The starting design is a 71-residue minibinder against the iron-only hydrogenase system regulator from Bacillota. All structures and binding effects described here are predicted by computation, and none has been measured.

Target, possibly one domain of the protein: MAQGIFVVGILVDDRANHGPEVQSVLTRFGSTILSRNGIPDPTRSRGIITVTMQSEREDSEKLAAELQGIEGVRARVIHLGDALN

Starting design: DEENKEYTVTVPRKKADAVYELLDSDPEYGDYNSTYQPPPGEPLKLDDPDSTRLFTGKKKAAEAVLELLRQ

The two are predicted to dock like this:
């Protein structure tokens, strides 16, 4: 199907600060990620991760669903528009 | 002056996930950005293990990334 551009915002709480689980999910979708930004919050031991994806809509929804299955992780997906190429 | 300076390191796709894990592990590395750098005039090759990412971050983060890339 047609690819699109999606932004996925991710909040990782203290208990989910054991980054390997979040990173494992993101690694499986790594071939779709155009950019990634990480912002730590040292005062609360949590992090903000933002990814921009070029993928099928189903892939962006699957990524968010897998992330939300991790304790202390919240993820939201925004569809921005058609793929760059 | 140096504290506010950002550094750019080129990271191959196959090393990018280790870089993310490193930088997310310690908030003293600060915030970072990583952007896919397509070859000029070429189609996107996001899944090519040799495709590049441009990492930007503060000096401490950039030094840690460079050390990781030596491995």
């Amino acid at each position: 199907m047609a690819q699109g551009i999606f932004v996925v915002g991710i909040l990782v709480d203290d208990r989910a600060n054991h980054g390997p689980e979040v990173q494992s999910v993101l690694t499986r979708f790594g071939s779709t990620i155009l950019s990634r930004n990480g912002i730590p919050d040292p005062t609360r031991s949590r992090g903000i991760i933002t990814v921009t994806m070029q993928s099928e809509r189903e892939d962006s929804e699957k990524l968010a669903a897998e992330l939300q299955g991790i304790e202390g992780v919240r993820a939201r997906v925004i569809h921005l528009g058609d793929a760059l190429n | 002056d140096e504290e506010n300076k950002e550094y750019t390191v080129t990271v191959p796709r196959k090393k990018a996930d280790a870089v993310y894990e490193l930088l997310d592990s310690d908030p003293e590395y600060g915030d970072y950005n990583s952007t896919y750098q397509p070859p000029p005039g070429e189609p996107l090759k996001l899944d090519d293990p040799d495709s590049t990412r441009l990492f930007t971050g503060k000096k401490k983060a950039a030094e840690a990334v460079l050390e990781l890339l030596r491995q």

The binder's second strand pairs with a target strand: Y32, S34 and Y36 make backbone hydrogen bonds with target G38, R36 and L34, respectively. On the binder's first helix, R13 rests on target G30, D17 meets Q23 and T27, and Y20 and D24 engage R36. From the binder's loops, P27 reaches target P40 and P42, D31 touches I39, and L46 lies against T32 and L34. Each mutant is made from, and compared with, the best design so far, called the template.

Problem: How does the D17T mutant compare with the template in predicted affinity?

Solution: It falls short. Binder D17 hydrogen-bonds to target Q23 and leans on T27, whereas the mutant has no reliable pose. Threonine branches close to the backbone and may suit both the helix and that bond less well.

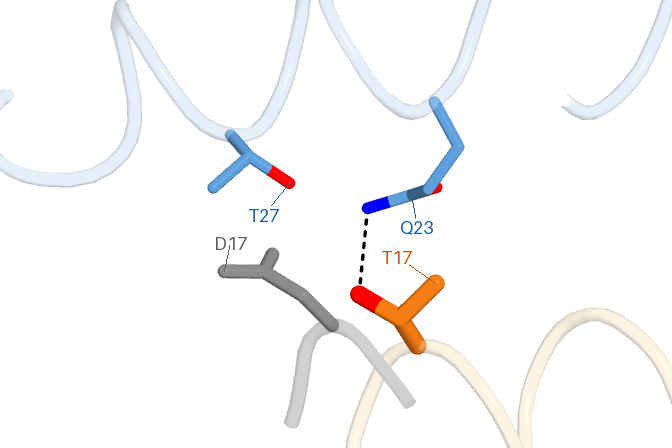
D17T, with the old side chain in gray, the new one in orange, and target Q23 and T27 in blue. Throughout, dashed lines are the polar contacts of just the one model drawn; only those that persist from model to model count as bonds in the text.

Problem: If E21K, L46V and R53K are made together, is the predicted binding stronger or weaker?

Solution: Weaker, and the complex is uncertain. Binder L46 packs against target T32 and L34, while E21 only grazes Q23, and R53 grazes G30 and I33. Shortening the leucine could cost packing, but the three effects cannot be separated.

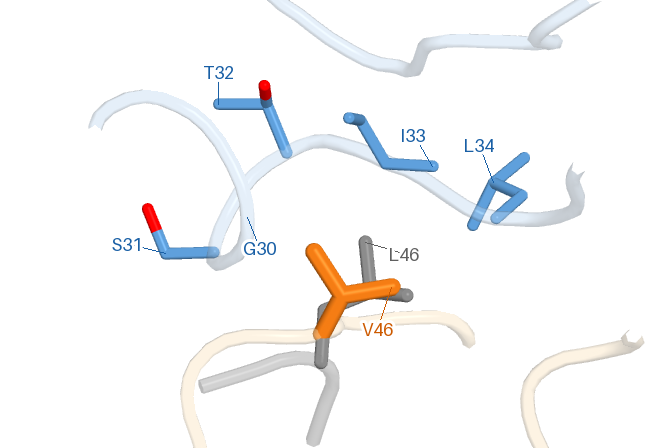
L46V beside target G30 through L34.

Problem: Is Y20Q a predicted upgrade?

Solution: No, a downgrade. The ring of binder Y20 lies against target R36, and the mutant cannot be placed with confidence. Glutamine probably offers arginine a poorer resting surface than a flat aromatic ring does.

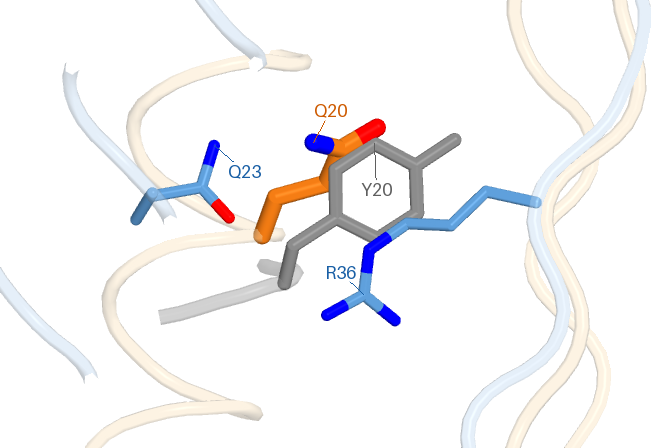
Y20Q near target Q23 and R36.

Problem: Which direction does computed binding move with P27Q?

Solution: Downward. Binder P27 nestles against target P40 and P42, while the mutant finds no dependable placement. A long, flexible, polar side chain may be a poor match for those prolines.

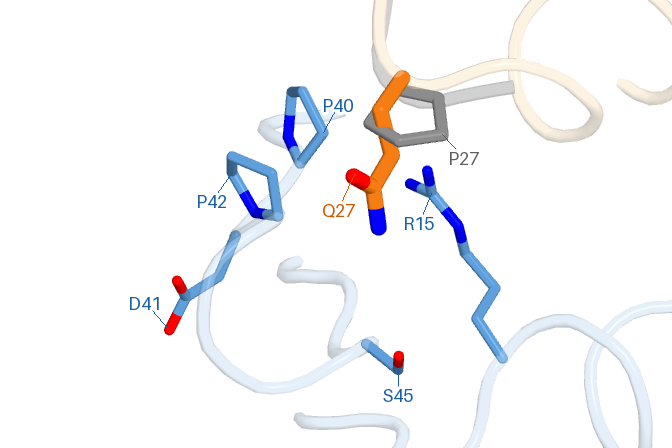
P27Q with target R15, P40 and P42.

Problem: If I introduce D17E, does predicted binding go down?

Solution: Yes, it drops, and the pose becomes doubtful. Glutamate keeps the charge but adds a carbon. Since threonine also loses here, the fit against target Q23 and T27 may depend on aspartate's particular shape.

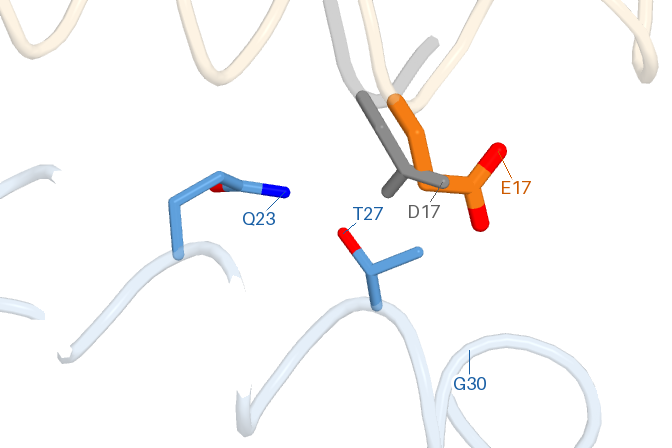
D17E facing target Q23, T27 and G30.

Problem: Where does the D31S mutant land relative to the template in the predictions?

Solution: Far above it, and it becomes the template. Both side chains touch target I39, and binder P27 even loses its packing with P40, so the contacts do not explain the gain. A small, neutral residue may be less costly to hold at the interface than a charged one.

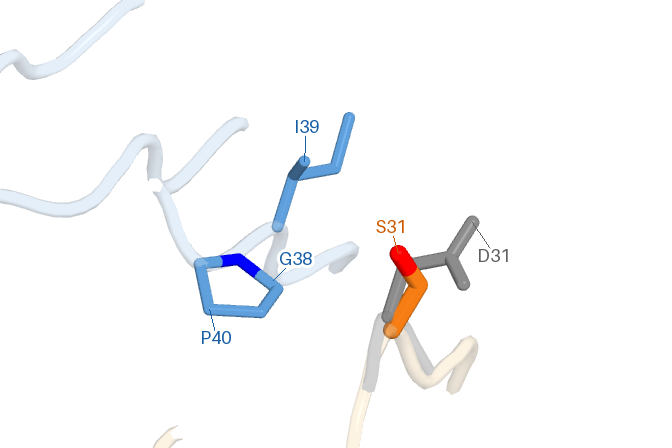
D31S beside target G38, I39 and P40.

Problem: How does the Y32N mutant compare with the template in expected affinity?

Solution: It falls far short. Binder Y32 hydrogen-bonds to target R36, covers N37 and G38, and bonds to both through its backbone. The mutant has no trustworthy pose. Asparagine could still make backbone bonds, which suggests that the tyrosine side chain itself matters.

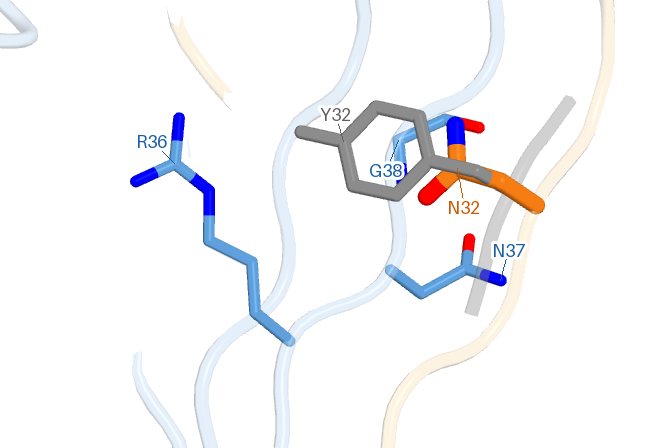
Y32N laid onto the earlier design's pose, with target R36, N37 and G38.

Problem: With Y20M, D26M and Y32W together, would you predict a stronger or weaker binder?

Solution: Much weaker, with no settled placement. Binder Y20 and Y32 both engage target R36, while loop residue D26 only brushes R15. Disturbing two partners of one arginine is a plausible cause, though no replacement is isolated.

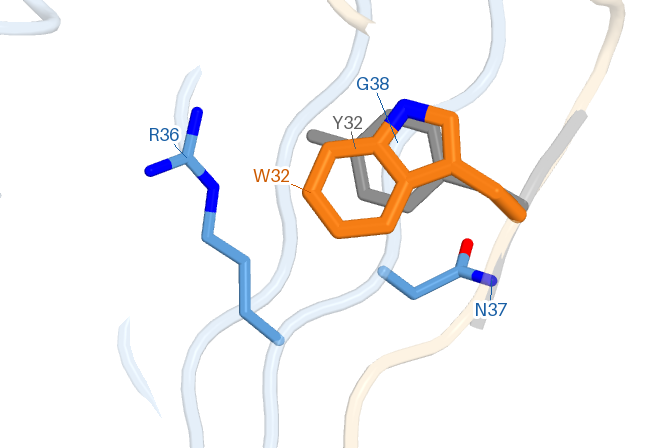
Y32W next to target R36, N37 and G38.

Problem: Is D24E an upgrade in modelled binding?

Solution: Yes, an upgrade, and it is carried forward. Binder D24 has a salt bridge to target R36 and a backbone hydrogen bond to R15. Glutamate keeps both, adds a salt bridge to R15 and packs against I49. Its extra reach apparently lets one acid serve both arginines.

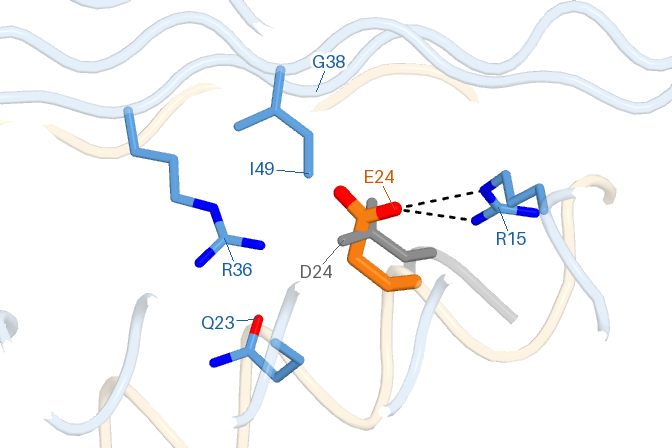
D24E among target R15, R36 and I49.

Problem: Which way does predicted binding move with P27S?

Solution: Nowhere; it stays about flat, and the template keeps proline. Binder P27 now only skims target R15, P40 and P42. Serine sits more closely against the two prolines, with no clear benefit.

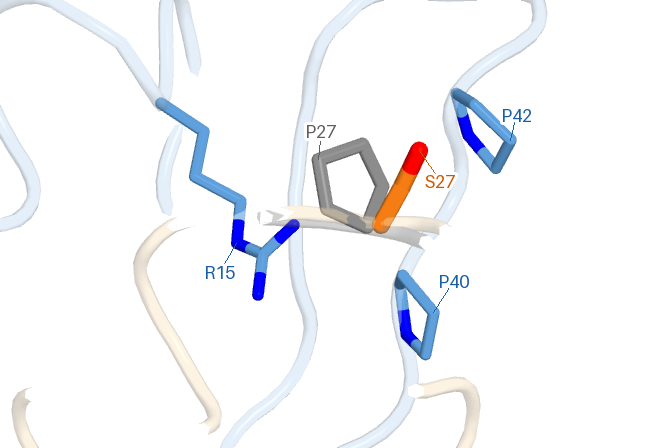
P27S near target R15, P40 and P42.

Problem: Where is the E21A mutant predicted to land relative to the template?

Solution: On par, so E21 stays. Glutamate and alanine alike make only glancing contact with target Q23, suggesting that this helix position contributes little in this template.

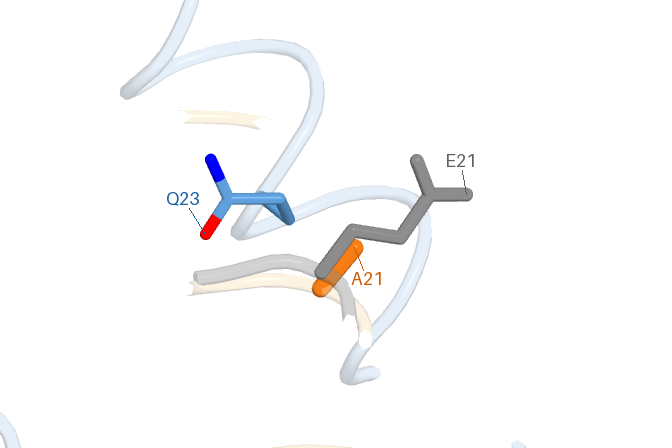
E21A opposite target Q23.

Problem: If I introduce N33S, does computed binding go down?

Solution: No, it holds roughly steady, and the template is unchanged. Either residue scarcely meets target R36 and N37, so this strand position seems to tolerate a smaller polar side chain.

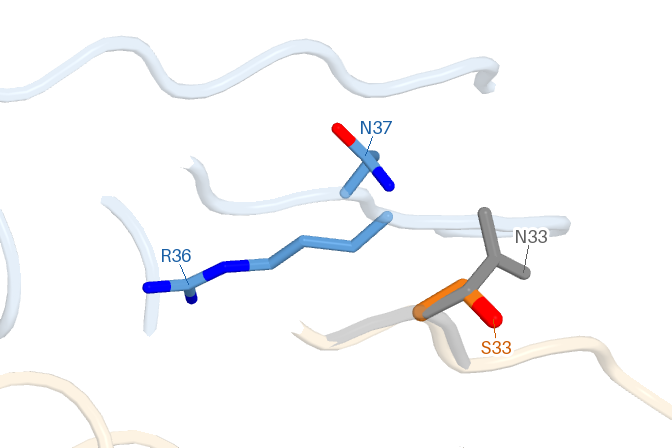
N33S alongside target R36 and N37.

Problem: How does the mutant with Y7R, Y20W and T35V compare with the template in predicted affinity?

Solution: It outperforms the template, and all three replacements are kept. Binder W20 still lies against target R36 and now reaches I33. Position 7, on the first strand, has no steady target contact either way, and position 35 stays at the fringe of L34 and S35. Elsewhere, binder R13 gains a hydrogen bond to target S31, S34 gains one to the backbone of R36, and E21 settles against Q23. The larger ring is an appealing explanation, but it is not tested alone.

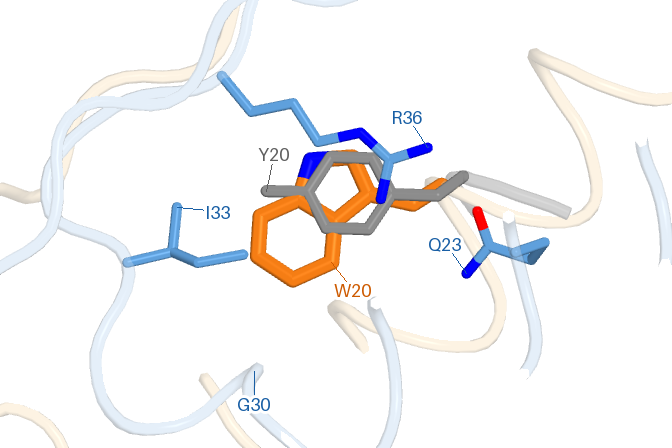
Y20W with target Q23, G30, I33 and R36.

Problem: If P27V is made, is the modelled binder stronger or weaker?

Solution: Much weaker. Valine presses on target R15, P40 and R44, where proline only grazes the first two. Meanwhile, binder N33 loses a hydrogen bond to target N37, and S34 loses its new bond to R36. Added bulk in the loop may unsettle the neighboring strand.

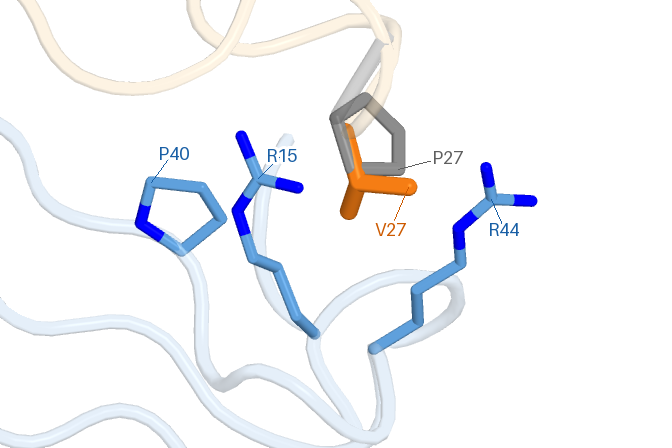
P27V among target R15, P40 and R44.

Problem: Is the combination of P27A, Y36H and L46F a predicted upgrade?

Solution: No, a large downgrade. Binder A27 meets target P40 and P42, H36 preserves the backbone pairing and packing with L34, and F46 keeps L34 but trades T32 for Q54. Binder R13 also loses its hold on target G30 and S31. The helix may shift, but no single replacement can be blamed.

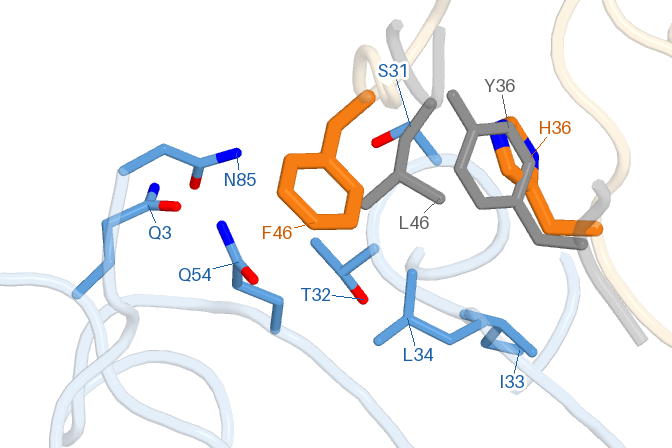
L46F and Y36H near target T32, L34 and Q54.

Problem: Which direction does expected binding move with E24L?

Solution: Sharply downward. Leucine gives up the salt bridges to target R15 and R36 and the contact with I49, touching Q23 instead. Binder L23 takes over the backbone bond to R15, but R13, N33 and S34 lose hydrogen bonds. The two arginines appear to need an acidic partner here.

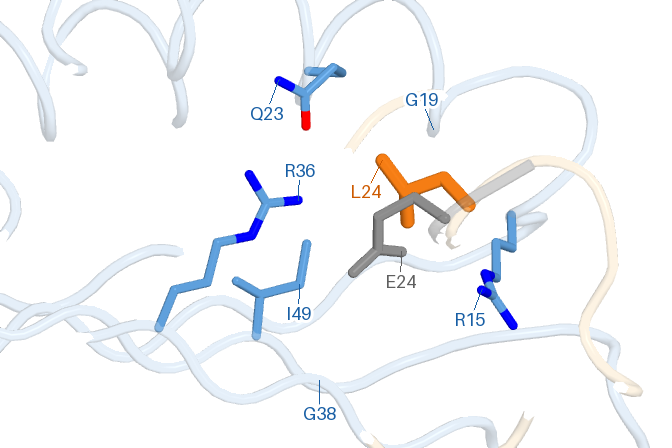
E24L with target R15, Q23, R36 and I49.

Problem: Where does the S31D mutant land relative to the template in computed affinity?

Solution: Far below it. Binder S31 simply touches target I39, while aspartate adds G38, P40 and salt bridges to R15 and R36. Binder E24 and Y32 also gain contact with target Q23, but E21 leaves it, R13 leaves G30, and E24 loses its backbone bond to R15. Aspartate now trails serine in two backgrounds, perhaps because stripping water from its charge costs more than the contacts repay.

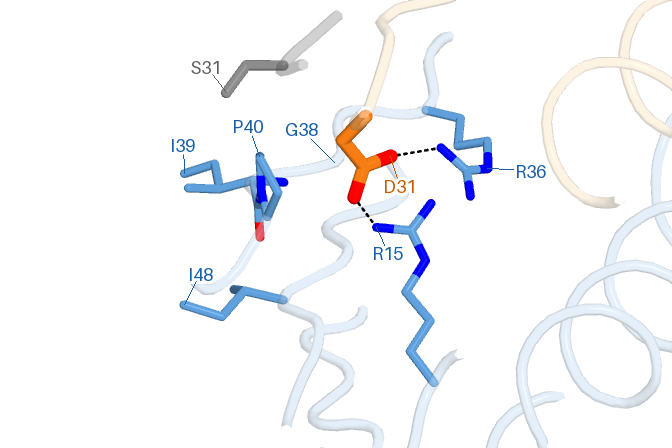
S31D amid target R15, R36, G38, I39 and P40.

Problem: If I introduce P27T, does predicted binding go down?

Solution: Yes, it drops. Threonine packs against target P40 and P42 more than proline does, but binder S34 loses its side-chain bond to the R36 backbone. Glutamine, valine and threonine all lose while serine ties, suggesting that this position has room only for compact residues.

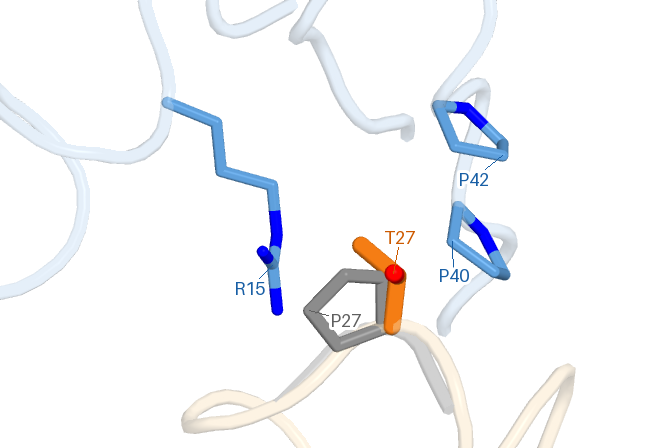
P27T beside target R15, P40 and P42.

Problem: How does the mutant with R13H, D17N and E24L compare with the template in modelled affinity?

Solution: It falls far short, and its pose is unresolved. In the template, binder R13 holds target G30 and S31, D17 rests on T27, and E24 bridges R15 and R36. E24L alone is very costly and could account for the loss, leaving the other two effects unknown.

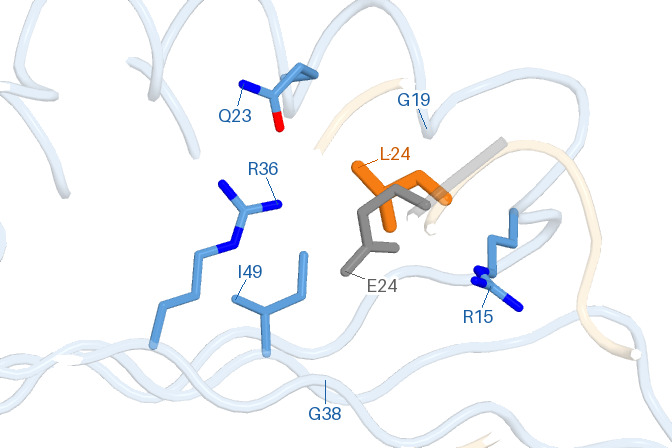
E24L near target R15, Q23, R36 and I49.

The best design carries Y7R, Y20W, D24E, D31S and T35V. It is predicted to bind far better than the starting design, and its interface is modelled with confidence.

Final design: DEENKERTVTVPRKKADAVWELLESDPEYGSYNSVYQPPPGEPLKLDDPDSTRLFTGKKKAAEAVLELLRQ

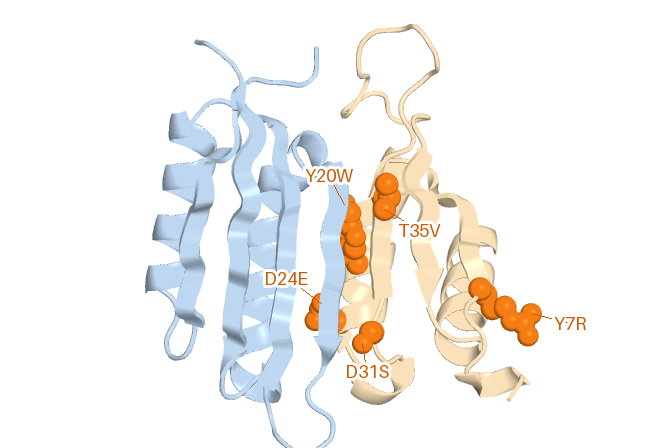
The final complex, with the target in pale blue, the binder in pale orange, and side chains that differ from the start as orange spheres.

The predictions favor a binder that pairs its strand with target L34, R36 and G38 and surrounds R36 with side chains: tyrosine at binder position 32, an aromatic ring at 20 (tryptophan in the best design), and glutamate at 24, long enough to reach R15 too. They also prefer a small, neutral serine at 31 against target I39, aspartate at 17 by T27, and proline or serine at 27. In the best design, binder R13 meets target G30 and S31, L46 covers T32 and L34, and L44 lies on L84 and N85, though none of these is tested alone. Positions 21 and 33 appear to tolerate smaller residues.

The replacements to avoid are leucine at 24, aspartate at 31, polar amides in place of the rings at 20 and 32, threonine or glutamate at 17, and long or branched side chains at 27. At 27 and 31, extra local contacts can come with lost contacts elsewhere and weaker predicted binding.